The target is a DUF985 domain-containing protein from Parabasalia.

Target sequence: MNFQEVKEILKLDSLDFEGGSFHEIYRCSVPASIPNRSCGTSIYYALEAKNVSRWHLVESDEIWFYHAGTPALQILLFPDGHFEKHIIGPNLKAGERPQSIIPVGVWQAARLVDDSENSWGLFGATVFPGFEFSIAKVANWSELAQKWPNAVDLVKESKLDIELP

Starting minibinder sequence: GREENERLARELVDEAEEHLRRGGDPAEFARRFARELRSSMDDSRDDEDRIEFFEAVIARVKERGIDPKSQRRIQGIANYAYHLMLQ

All structures here are computed, and every binding effect is a prediction rather than a measurement.

## Round 1: G76S

G76S adds a small side chain in the binder's helix 4, where Gly76 only grazes target Phe17 and Phe133. The variant ranks about the same, so the starting sequence remains the working design. Serine sits more snugly against both rings, but the added contact brings no evident benefit.

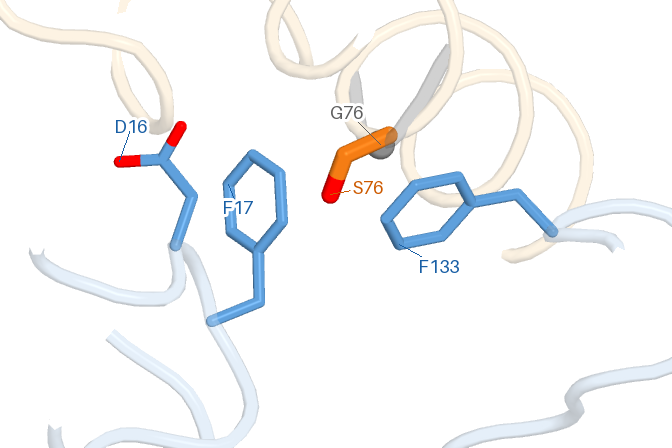
G76S near target Asp16, Phe17 and Phe133, with the old residue gray, the new one orange and the target's residues blue. Only one of the repeated predictions is pictured each time, with dashes for its possible hydrogen bonds; the text follows the consensus of the predictions, so the two can differ.

## Round 2: E55L+N79D

E55L+N79D changes binder Glu55, which brushes target Asn36 from helix 3, and Asn79, which rests against target Phe133 from helix 4. The pair ranks far worse and is dropped. No reliable complex emerges. A negative charge beside Phe133 may be costly, but either change could be responsible.

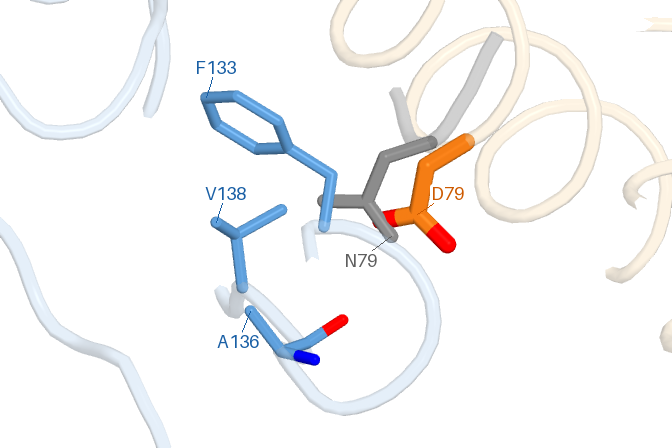
N79D with target Phe133, Ala136 and Val138.

## Round 3: F54P

F54P replaces the binder's helix 3 phenylalanine, which lies against target Phe133 and Ser134. The variant is predicted to bind far more weakly and is discarded. Its placement on the target is uncertain. Proline removes the aromatic contact and probably also disturbs the helix, since it cannot donate a backbone hydrogen bond.

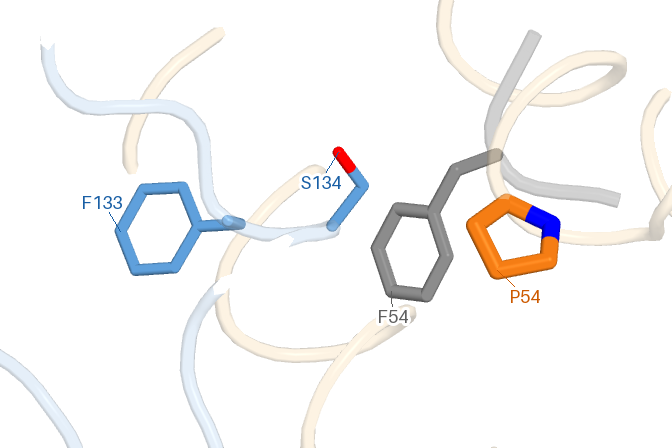
F54P overlaid on the working design's pose, with target Phe133 and Ser134.

## Round 4: R73E

Binder Arg73, in helix 4, forms a salt bridge with target Asp16, and R73E reverses its charge. This ranks far worse, so arginine stays. The variant has no dependable bound position, plausibly because attraction to Asp16 becomes repulsion.

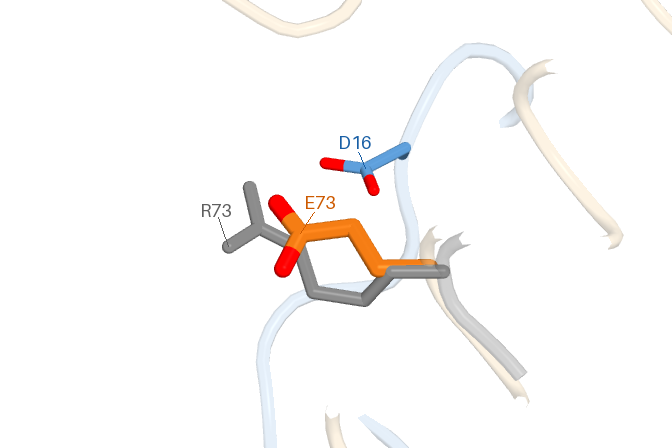
R73E overlaid on the working design's pose, beside target Asp16.

## Round 5: F54K+I77Y

F54K+I77Y alters two hydrophobic binder residues: Phe54, against target Phe133 and Ser134, and helix 4's Ile77, against target Phe17. The result is predicted to bind much worse and is set aside.

Lys54 keeps Ser134 and hydrogen-bonds to the target's Ala136 backbone, but loses Phe133. Tyr77 still meets Phe17, now joined by binder Ala30, while binder Arg50 ends up near the likewise positive target Lys137. Lost aromatic packing and charge repulsion could both contribute, though neither change is tested alone.

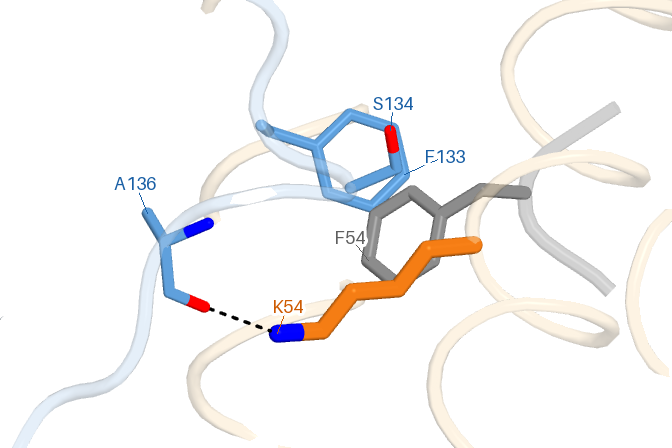
F54K with target Phe133, Ser134 and Ala136.

## Round 6: P26I+R72Y

P26I+R72Y replaces binder Pro26, which contacts target Asp16 and Phe17 from helix 2, and Arg72 in helix 4, which pairs with target Asp13 and lies along Phe22 and Phe133. The variant is predicted to bind more tightly and becomes the working design.

Ile26 keeps proline's partners. Tyr72 gives up the salt bridge but retains both phenylalanines, and binder Asp47 gains a salt bridge to target Lys137. A ring may suit this aromatic patch better than arginine, and isoleucine may fit better against Phe17, but the credit cannot be divided.

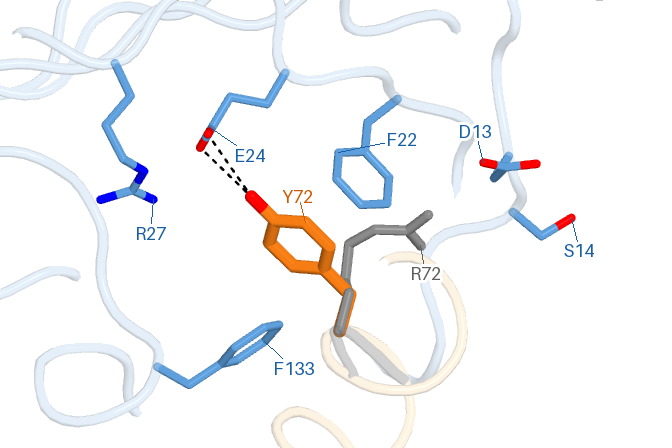
R72Y among target residues including Asp13, Phe22 and Phe133.

## Round 7: Y80F

Y80F removes the hydroxyl from binder Tyr80 in helix 4, a residue that touches target Phe17 and Leu164 and hydrogen-bonds to the Pro165 backbone. It ranks far worse, and tyrosine is retained.

Phe80 contacts Phe17 and Pro165 without the hydrogen bond. Some contacts appear elsewhere, but binder Ile26, Asp47 and Arg50 lose their links to target Phe17, Lys137 and Phe133, respectively. The hydroxyl may therefore help align the wider interface.

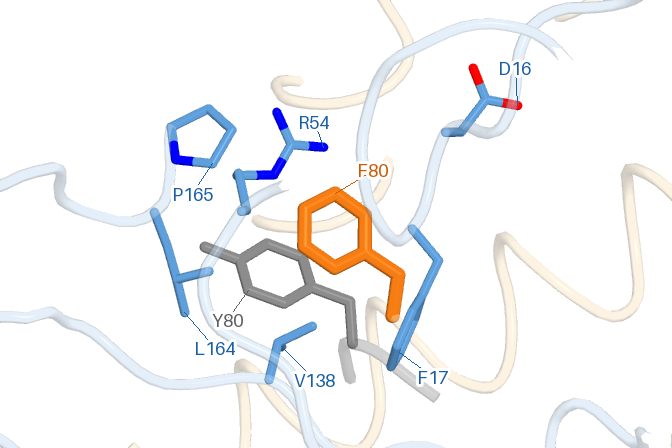
Y80F among target residues including Phe17, Leu164 and Pro165.

## Round 8: R31M+R50Q

R31M+R50Q replaces two binder arginines that hydrogen-bond to the target's backbone: Arg31 in helix 2 at Pro165, and Arg50 in helix 3 at Phe133, Ser134 and Ala136. Predicted to bind far more weakly, the pair is dropped. The modelled complex is unreliable, perhaps because neutral side chains substitute poorly for these long, charged donors.

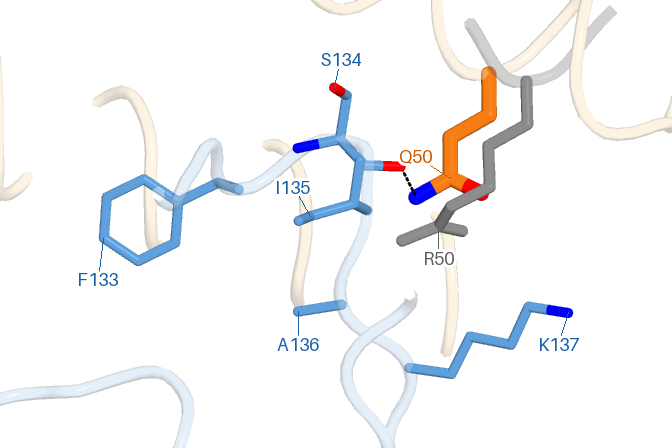
R50Q beside the target stretch from Phe133 to Lys137.

## Round 9: D47L+F54R

In the binder's helix 3, D47L+F54R changes the salt-bridge partner of target Lys137 and the ring against target Phe133 and Ser134. The variant ranks far worse and is not kept. No trustworthy contacts can be read. The result fits a preference for phenylalanine at position 54, although D47L may contribute.

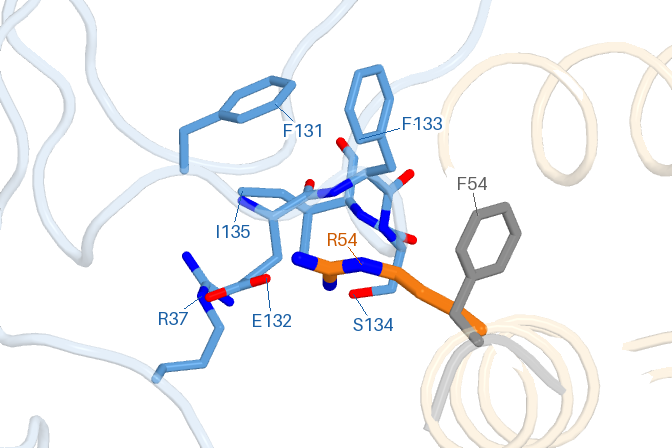
F54R overlaid on the working design's pose, with target residues including Phe133 and Ser134.

## Round 10: R31Q+R73T

R31Q+R73T neutralizes the binder arginines that engage the target's Pro165 backbone and Asp16 side chain. It is predicted to bind much worse, leaving the working design unchanged. No convincing arrangement is found. Threonine cannot form the Asp16 salt bridge, a possible cause shared with round 4, but R31Q clouds the comparison.

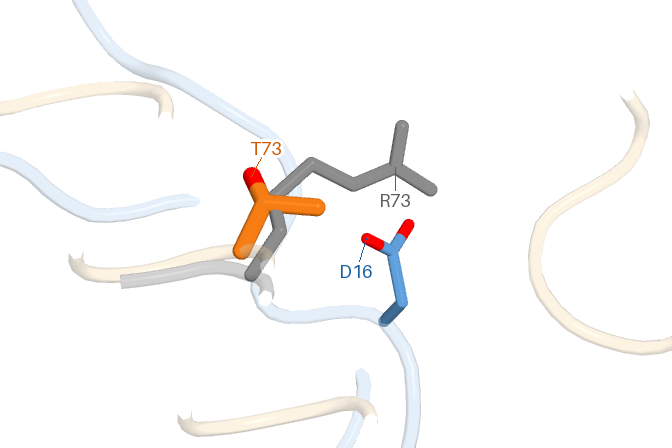
R73T beside target Asp16.

## Round 11: K69D+H83L

K69D+H83L acts on the binder's helix 4, where Lys69 forms a salt bridge with target Asp13, and His83 touches target Val138 and Leu164 while hydrogen-bonding to the Val138 backbone. This combination ranks far worse and is discarded. How it would sit is unclear. Aspartate may repel Asp13, and leucine's side chain cannot hydrogen-bond; either could matter.

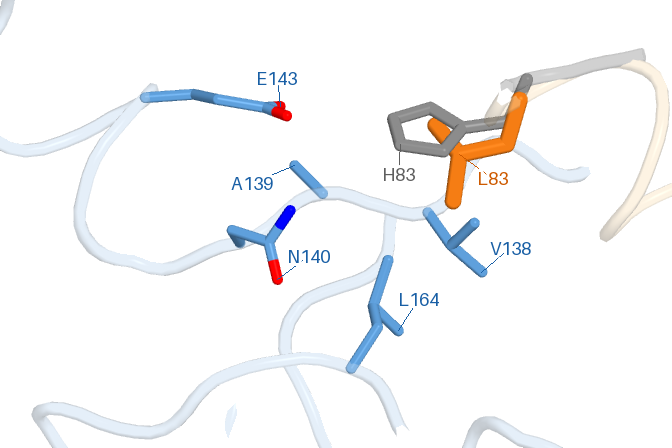
H83L overlaid on the working design's pose, with target residues including Val138 and Leu164.

## Round 12: R31M+E55R

R31M+E55R replaces binder Arg31, bonded to the target's Pro165 backbone, and Glu55, in faint contact with target Asn36. The variant is predicted to bind far more weakly and is dropped. Its binding geometry is unresolved. Every replacement of Arg31 so far fares badly, suggesting that its hydrogen bond matters, but each comes with a second change.

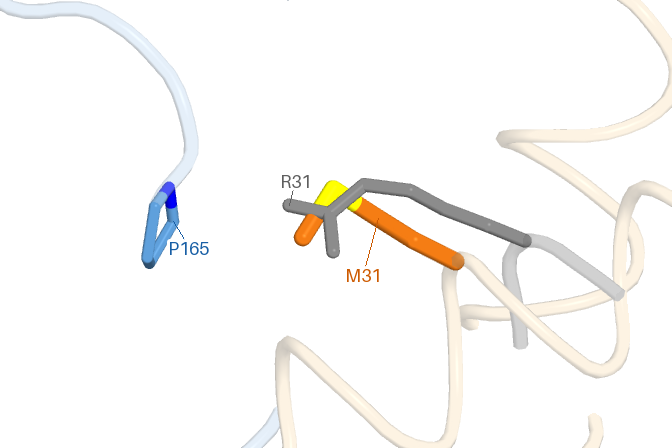
R31M beside target Pro165.

## Round 13: R50K

R50K puts lysine in place of binder Arg50, which hydrogen-bonds to the target's backbone at Phe133, Ser134 and Ala136. It ranks better and is carried into the working design.

Lys50 keeps only the Ala136 bond and leans against Ser134. Binder Asn79 also gains a bond to the Ala136 backbone, while binder Asp47 loses its bridge to target Lys137. The slimmer positive side chain may let this target segment settle more favorably, despite making fewer hydrogen bonds itself.

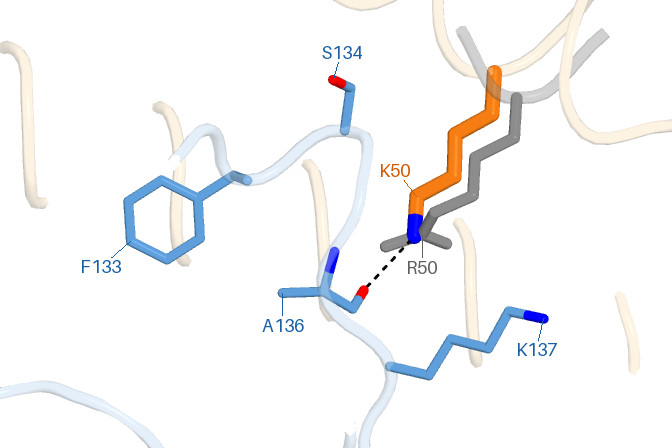
R50K with target Phe133, Ser134, Ala136 and Lys137.

## Round 14: K50Q

K50Q substitutes a neutral amide for binder Lys50, which contacts target Ser134 and the Ala136 backbone. The variant is predicted to bind far worse, so lysine stays.

Gln50 only skims Ser134 and lacks the Ala136 bond. Binder His83 loses target Leu164, although binder Gln87 gains a hydrogen bond to target Glu143. Position 50 appears to need length, positive charge or both, consistent with round 8.

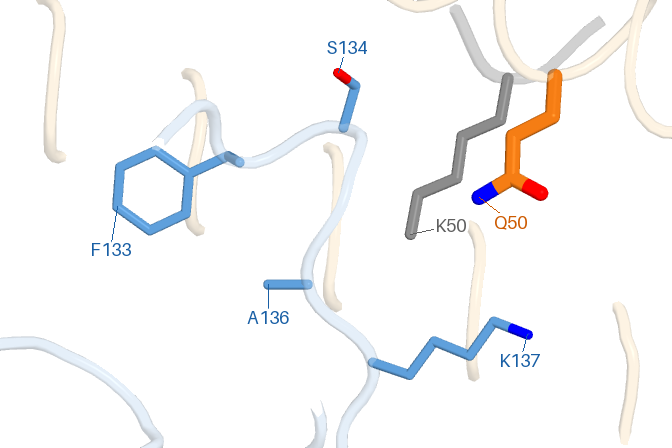
K50Q with target Phe133, Ser134, Ala136 and Lys137.

## Round 15: Q75R

Q75R adds a positive charge in the binder's helix 4, where Gln75 rests against target Phe133. It ranks worse and is not adopted. Arg75 keeps Phe133 and adds a salt bridge to target Glu132, so the contacts do not explain the decline.

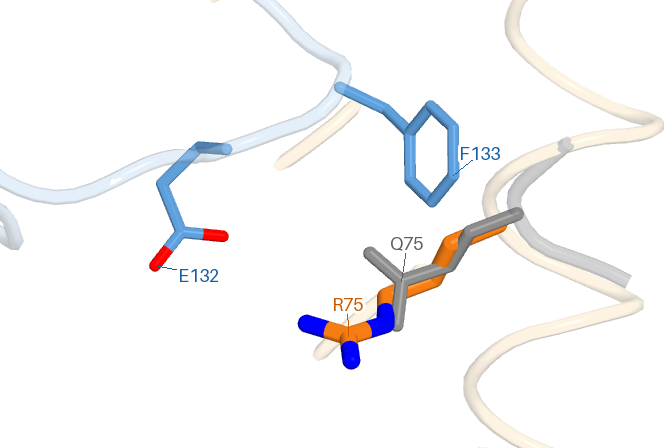
Q75R with target Glu132 and Phe133.

## What the predictions favor

The best design carries P26I+R72Y+R50K. It ranks far better than the start, and its interface is modelled with confidence.

Final sequence: GREENERLARELVDEAEEHLRRGGDIAEFARRFARELRSSMDDSRDDEDKIEFFEAVIARVKERGIDPKSQYRIQGIANYAYHLMLQ

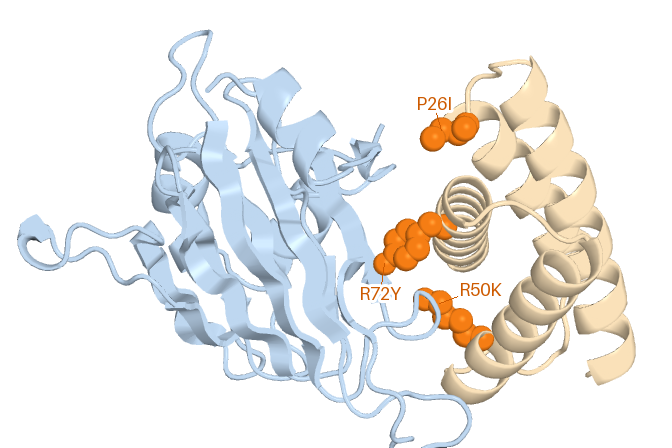
The final complex, with the target pale blue, the binder pale orange and the side chains from P26I+R72Y+R50K as orange spheres.

The predictions favor covering the target's phenylalanines with aromatic or hydrophobic binder residues: Phe54 and Tyr72 on Phe133, Tyr72 also on Phe22, and Ile26, Ile77 and Tyr80 on Phe17. They also favor hydrogen bonds to the target's backbone. Binder position 80 does better with tyrosine's hydroxyl, and position 50 with a long positive side chain, lysine ahead of arginine. Binder Arg31 and His83 probably help too, though only paired changes test them.

Opposite target Asp16 and Asp13, the predictions favor positive residues at binder positions 73 and, less certainly, 69. They argue against acids at those positions, proline or probably a positive residue at 54, glutamine at 50, phenylalanine at 80, and arginine at 75 despite its extra salt bridge.